Scientist: The target is a metallophosphoesterase family protein from an unclassified Akkermansia, possibly just one domain of it: MLIAAISDIHDHTVNLALILEEIRESNCSRIVCMGDICEPSTLHELIESTRGIPVDIAYGNNDEAYGLQMVASKAAHITLQGSVGKLTSDNFKLAFTHYPHHAGKLAASGMYDAVLYGHDHRAAVSRIGSCILANPGEVVGNRSGKSSYGILDTEAKTFTIHPLTFHP

The starting binder is a nanobody, numbered sequentially along its chain: QVQLVESGGGLVQAGGSLRLSCAASRSDLRFDSMGWYRQAPGKQRELVADIIGADDKVYADSVKGRFTIARDNAKNTAYLQMNSLKPEDTAVYYCNADRYAGGFLELWGQGTQVTVSS

Here is the predicted structure of the unmutated complex.
Amino acid sequence: MLIAAISDIHDHTVNLALILEEIRESNCSRIVCMGDICEPSTLHELIESTRGIPVDIAYGNNDEAYGLQMVASKAAHITLQGSVGKLTSDNFKLAFTHYPHHAGKLAASGMYDAVLYGHDHRAAVSRIGSCILANPGEVVGNRSGKSSYGILDTEAKTFTIHPLTFHP
Amino acid sequence: QVQLVESGGGLVQAGGSLRLSCAASRSDLRFDSMGWYRQAPGKQRELVADIIGADDKVYADSVKGRFTIARDNAKNTAYLQMNSLKPEDTAVYYCNADRYAGGFLELWGQGTQVTVSS
């Protein structure tokens, strides 16, 4: 199963749309978001661009839960999972959360095959034991200078960072 | 300003039980996680158990089924029930808590010794 991962959108709907177009071409069966969307209007754009694909979301520090819940209540394919999101597919156990410190604890527990996080806007892939510990980078692209997303392959047990490319 | 105060450590025979407590000195400050690490002599500090958010419990493989973590948010206190203790559980146990609201804050207790004799 291929799972696309995004984080730290920070209302950059242009980069979000470009990333979601690349994700649609990648045969991903699910999308996970590690938060910092931030505005309800940005979540609305995410909803409209992902119809037909389940999207699971953990909250970030800049997300306002009430406004996001109001928008998400209108979309059956969107699940707001709170502080820690979880998915299991074919005995592959995935956790996702916004904060790196919490992700480290989850990865060190031995409970998960992968833990995904965001918050620091830095794309990274590492392991704690056999557990993948990864950040897809930021959609917004203004803190690191790069916009990116990730693809988790649950069969290969790999996480690959995909920078967003712009035409010159 | 805020301190974590541990209690409940001590000497116990193998197969015995202990209950550790960790109380924050301010009951009004909410933490995003509270939990326990341990460090045996000559080893690196390792995660034992943690509660993230409302009720996401995390356990090290070595303690699953034997240890249970809980929080009382009204008292701003975490508890670690340690059953079926083994000599390998001998370590200093440190309370840890973190919070992200208003900037990242991480706190550590001073540690409490747990010694399991055979």

What does the site look like?

Colleague: Every structure and binding effect here is a computational prediction, with nothing measured. The site centres on a helical stretch of the target carrying H101, H102, K105, L106 and S109, flanked by loop residues V84 and Y99 and strand residue K86. The binder's CDR2 lies over V84 and L106, and its CDR3 over Y99 and the histidines. Binder residues D50 and D98 form salt bridges to the target's K105.

Scientist: Each variant mutates the best binder so far, which we'll call the template. Give me a call on G103D: keep, cut, or indifferent?

Colleague: Keep; predicted binding improves, and this becomes the template. Neither glycine nor aspartate at this CDR3 position makes steady contact with the target, so contacts don't explain the gain. Replacing a flexible glycine may steady the loop.

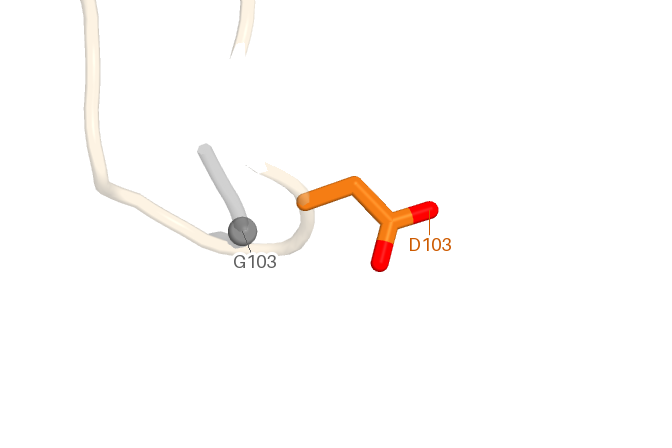
G103D, with no target residue near enough to draw; close-ups show old side chains in gray, new ones in orange and target residues in blue. Each close-up shows one of several predicted models, with close polar atoms joined by dashes; the description keeps to bonds found in a majority of the models.

Scientist: Is the effect of S33E with D98H positive, negative, or null?

Colleague: Strongly negative in the prediction, and no reliable pose emerges. In the template, S33 in CDR1 hydrogen-bonds to the target's K105, while D98 in CDR3 pairs with that lysine's charge and hydrogen-bonds to H102. Histidine removes that negative charge and glutamate may crowd its surroundings, but either could be responsible.

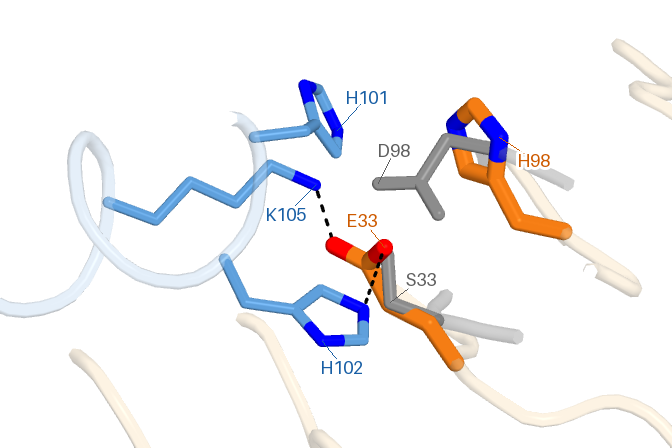
S33E and D98H beside target residues H101, H102 and K105.

Scientist: True or false: I52F with K57W would cost the binder some binding.

Colleague: True, predicted binding falls sharply, and the complex can't be modelled with confidence. Both positions are in CDR2. I52 nestles against the target's V84, H102 and L106, whereas K57 only grazes K86. A phenyl ring may not fit where isoleucine does, though the tryptophan could also interfere.

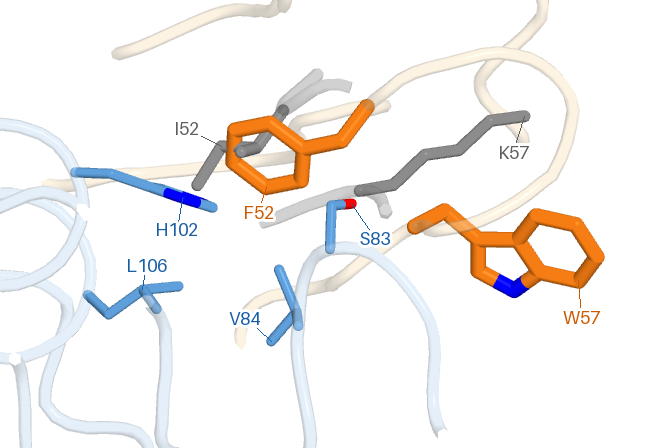
I52F and K57W with target residues S83, V84, H102 and L106.

Scientist: Keep, cut, or indifferent on V58N?

Colleague: Cut; expected binding is far weaker, with no dependable placement on the target. In the template, this CDR2 valine rests against the target's L106. Asparagine is similar in size but polar, so it probably makes a poor partner for leucine, which offers no hydrogen bonds from its side chain.

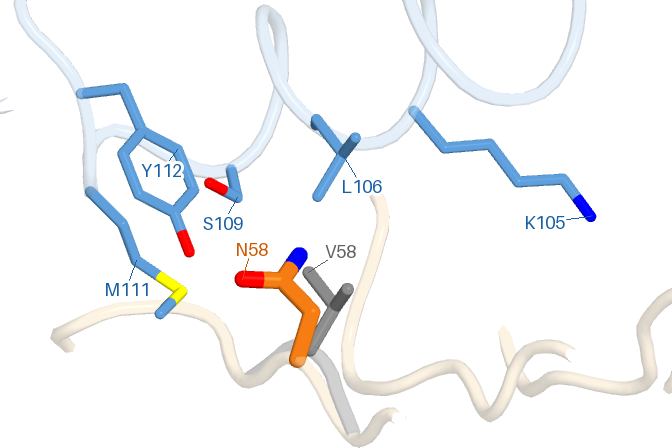
V58N laid onto the template's pose, near target residues K105, L106, S109 and M111.

Scientist: Is Y100I positive, negative, or null for affinity?

Colleague: Negative, as computed. Isoleucine at this CDR3 position still touches the target's Y99, H101 and H102, but loses the tyrosine's hydrogen bond to the H101 backbone. The binder's D50 also loses its close packing with K105. I infer that hydrophobic contact alone can't replace a ring with a polar tip.

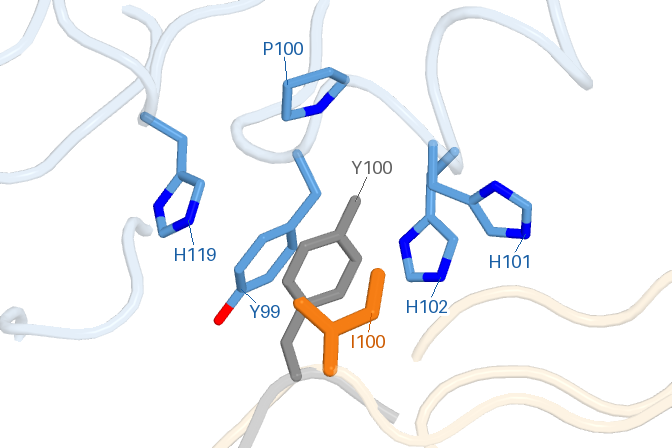
Y100I among target residues Y99, P100, H101, H102 and H119.

Scientist: True or false: I52D with E106R would weaken binding.

Colleague: True, and the predicted loss is large. Aspartate at 52 only skims the target's S83, V84 and H102, where isoleucine fits closely. In CDR3, arginine gives up E106's hydrogen bond to the target's H101 and brings positive charge near K105. The binder's D98 also loses its contacts with the histidines. Lost packing and repulsion could both contribute.

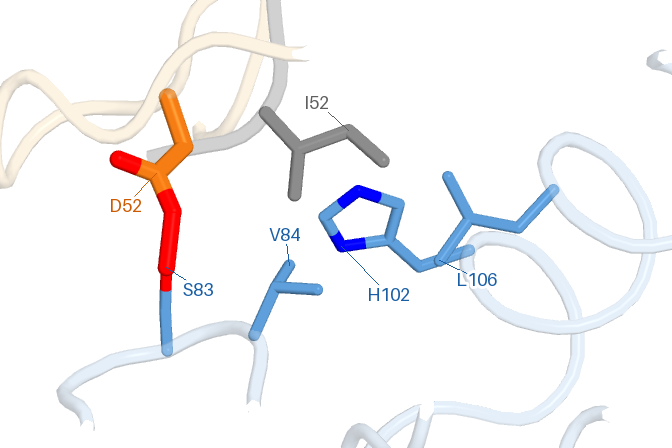
I52D with target residues S83, V84, H102 and L106.

Scientist: What's your call on D56T with Y59F?

Colleague: Keep; modelled binding improves, giving a new template. In CDR2, threonine retains the aspartate's contact with the target's V84 and also leans against K86. Its methyl group may suit the valine and the lysine's hydrocarbon stem. Position 59 only brushes the target's S109 and M111 with either ring. Elsewhere, the binder's V58 gains contact with S109 as L47 loses it, and K64 reaches M111.

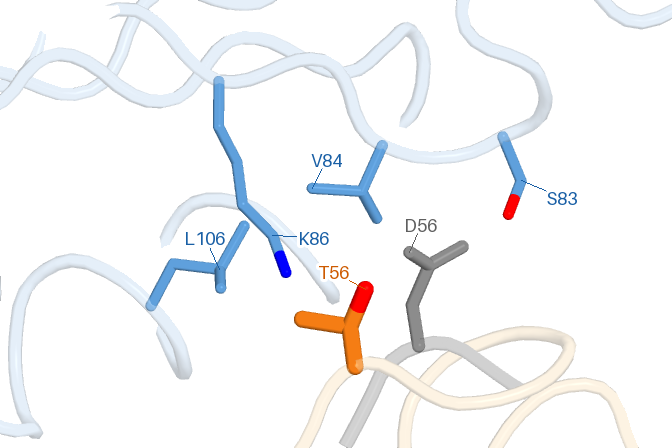
D56T with target residues S83, V84, K86 and L106.

Scientist: And the reversal F59Y: positive, negative, or null?

Colleague: Null; predicted affinity is about the same, so the template keeps F59. The ring stays at the fringe of the target's S109 and M111, and the binder's K64 lets go of M111 at no evident cost. That points to D56T as the source of the previous gain.

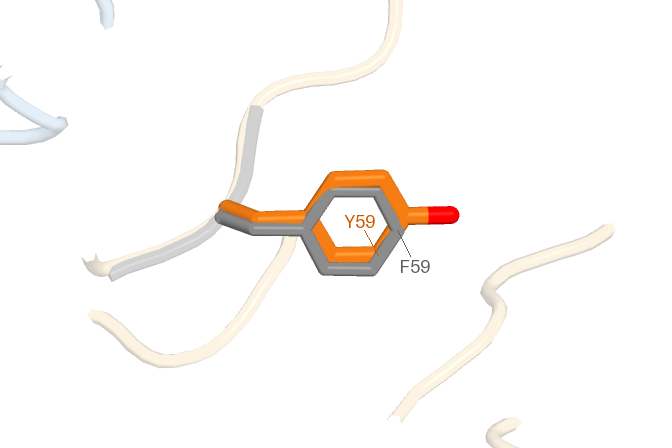
F59Y, with no target residue near enough to draw.

Scientist: True or false: V58L with D98H would cost binding.

Colleague: True, much of the predicted binding is lost. Leucine still meets the target's L106 and S109 but trades M111 for K105. Histidine at 98 hydrogen-bonds to the target's H101, giving up the H102 bond and the K105 salt bridge. The binder's L47 and N96 lose K105 too. I suspect the missing charge, though leucine may add crowding.

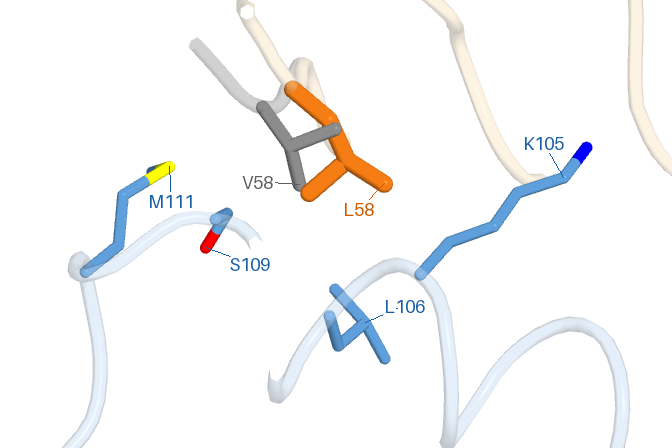
V58L with target residues K105, L106, S109 and M111.

Scientist: D98L with F104Y: keep, cut, or indifferent?

Colleague: Cut; computed binding worsens. Leucine stays against the target's H101 but can supply neither the H102 hydrogen bond nor the K105 salt bridge. The binder's S33 switches from K105 to H102, and N96 releases K105. Further along CDR3, tyrosine at 104 loses the phenylalanine's steady contact with H101, so either mutation could contribute.

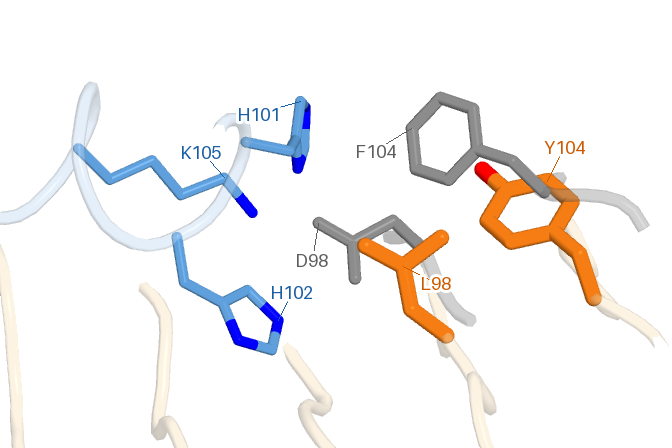
D98L and F104Y with target residues H101, H102 and K105.

Scientist: Is S33H with T56I positive, negative, or null?

Colleague: Heavily negative by prediction, with no trustworthy complex to inspect. The template's small S33 hydrogen-bonds to the target's K105, and T56 sits against V84 and K86. Both replacements are bulkier, and isoleucine removes a hydroxyl. Crowding is plausible, but I can't assign it to either position.

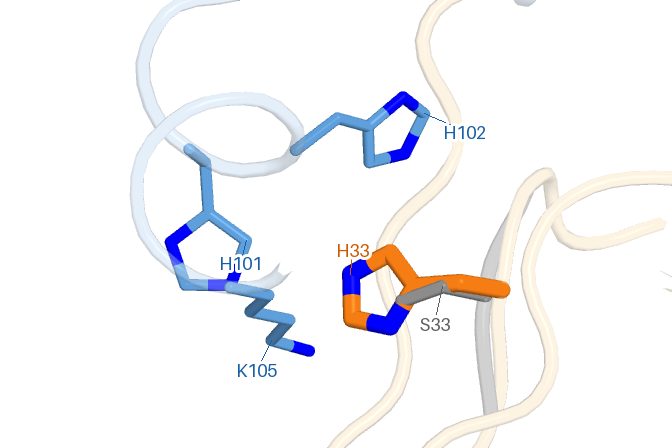
S33H near target residues H101, H102 and K105.

Scientist: True or false: D32L with K57L would cost binding.

Colleague: False; it is predicted to gain binding and becomes the template. In CDR1, D32 hardly reaches the target's H102, whereas leucine settles against both H102 and Y99, whose rings suit a hydrophobic neighbor. CDR3 adds packing too: D98 with the target's H102, Y100 with N61, and F104 with Y99. The binder's V58 loses L106 and S109. Position 57 remains marginal, near the target's M111, so L32 looks the likelier contributor, though it isn't isolated.

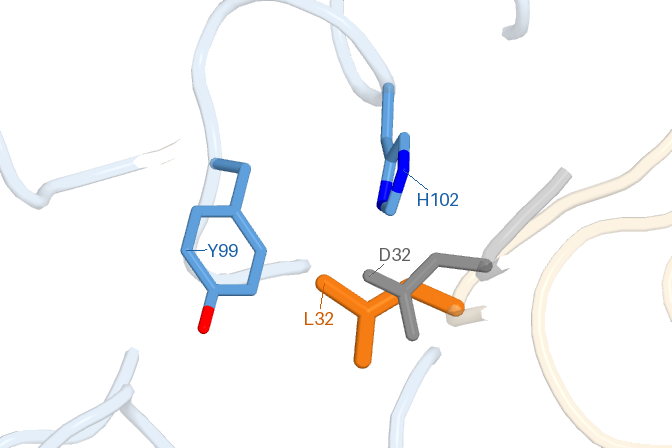
D32L with target residues Y99 and H102.

Scientist: Give me a call on I52V with Y100R.

Colleague: Cut; expected binding drops steeply. Valine keeps the target's V84 and H102 but falls short of L106. In this template Y100 hydrogen-bonds to the target's N61 and lies against N61 and Y99. Arginine touches N61 and bonds to its backbone, but loses Y99. Each mutation sheds a nonpolar contact, and their shares can't be separated.

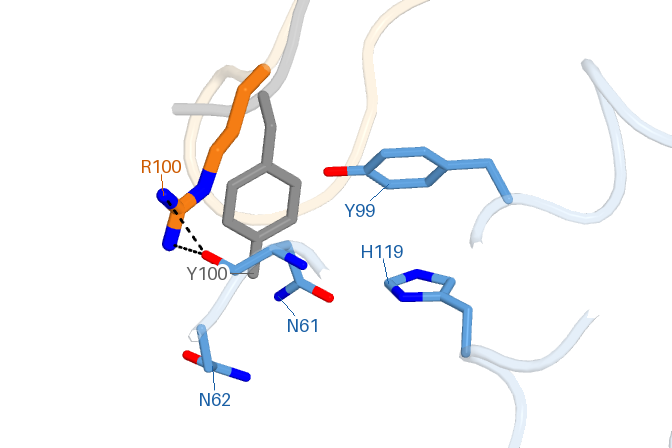
Y100R with target residues N61, N62, Y99 and H119.

Scientist: What is the effect of I52E with E106T: positive, negative, or null?

Colleague: Negative, with a large predicted loss and no convincing pose. Glutamate puts a charge where isoleucine meets the target's V84, H102 and L106, a likely mismatch for that largely nonpolar patch. Threonine may also be too short to reproduce the binder's E106 hydrogen bond to H101.

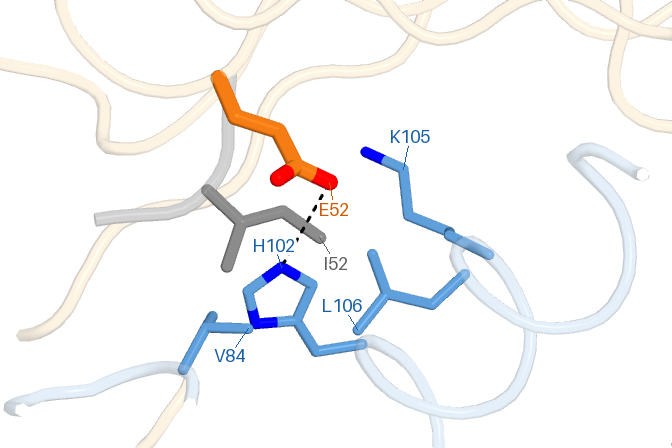
I52E with target residues V84, H102, K105 and L106.

Scientist: True or false: D98Q would cost binding.

Colleague: True, and modelled binding suffers badly. Glutamine hydrogen-bonds to the target's H102 and K105, but being neutral it can't form the salt bridge. The binder's E106 also loses its bond to H101. As a single mutation, this is the clearest sign that hydrogen bonds alone don't replace aspartate's charge and compact fit.

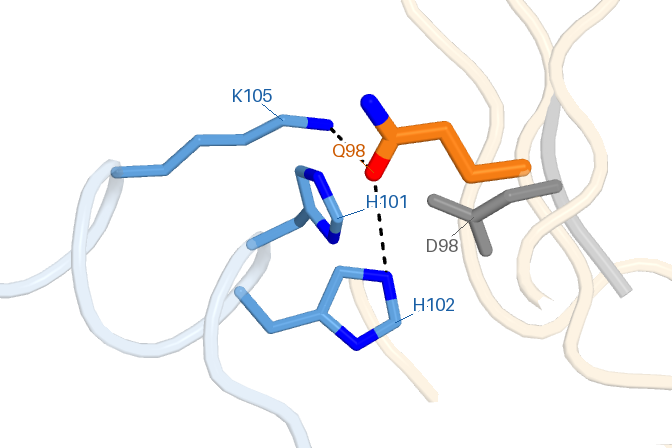
D98Q with target residues H101, H102 and K105.

Scientist: Keep, cut, or indifferent on I52S with D98E?

Colleague: Cut; predicted binding is much worse. Glutamate preserves the salt bridge to the target's K105 and hydrogen-bonds to both H101 and H102. Serine bonds to H102 but abandons V84 and L106, and the binder's F104 loses Y99. Keeping the charge isn't enough in this pair, perhaps because of the lost hydrophobic contact, perhaps because glutamate is too long.

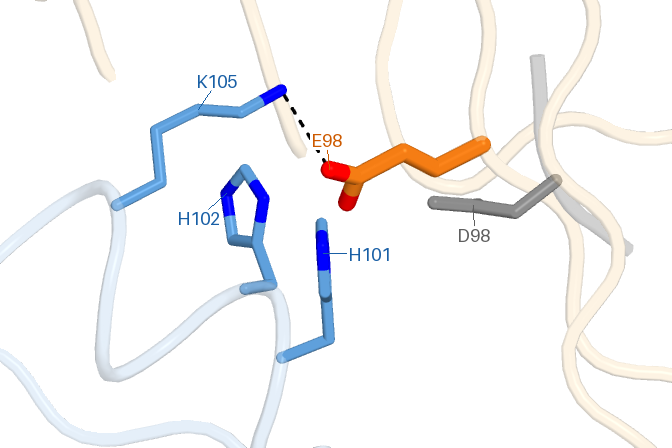
D98E with target residues H101, H102 and K105.

Scientist: Is L32D with T56S positive, negative, or null?

Colleague: Negative, according to the prediction. Aspartate at 32 loses the target's Y99 and scarcely meets H102. Serine at 56 keeps V84 but loses the packing and hydrogen bond that threonine makes with K86 in this template. The binder's D98 and Y100 shift toward H101. This fits useful roles for both leucine and threonine, without separating them.

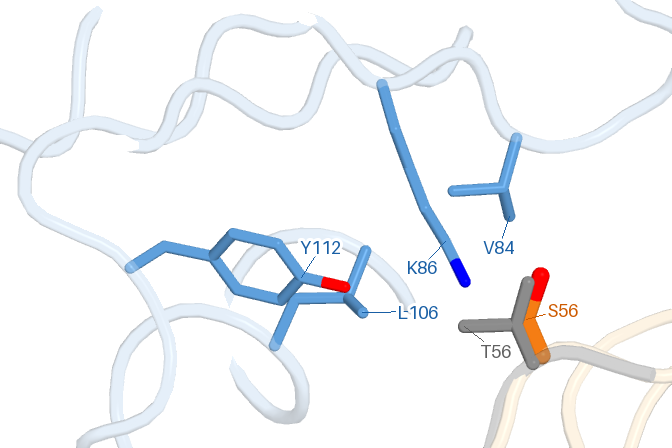
T56S with target residues V84, K86, L106 and Y112.

Scientist: Which design comes out best overall?

Colleague: The template carrying D32L, D56T, K57L, Y59F and G103D. It has a confidently modelled interface and is predicted to bind far better than the start: QVQLVESGGGLVQAGGSLRLSCAASRSDLRFLSMGWYRQAPGKQRELVADIIGADTLVFADSVKGRFTIARDNAKNTAYLQMNSLKPEDTAVYYCNADRYAGDFLELWGQGTQVTVSS

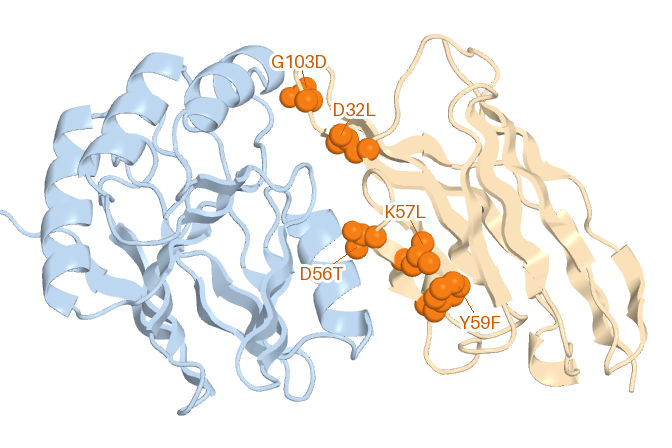
The final complex, with the target in pale blue, the binder in pale orange and side chains that differ from the start as orange spheres.

Scientist: So what does this target want from a binder?

Colleague: The predictions favor negative charge around the target's K105, supplied by the binder's D98 and D50, with nonpolar contact alongside. They favor isoleucine at 52 against the target's V84, H102 and L106, although that position only ever changes together with another. They also favor leucine at 32 against Y99 and H102, and threonine at 56 against V84 and K86.

In CDR3, the favored arrangement has tyrosine at 100, offering a ring and a hydrogen bond, with F104 against the target's Y99 and H101 and E106 bonded to H101. Aspartate at 103 is preferred to glycine despite making no steady contact, while 59 takes either phenylalanine or tyrosine.

The clearest things to avoid are neutralizing D98, putting polar asparagine at 58 and replacing the ring at 100 with isoleucine. More tentatively, since the evidence comes from paired mutations, the predictions argue against changing the size or polarity of I52, enlarging S33, or bringing positive charge near the target's K105.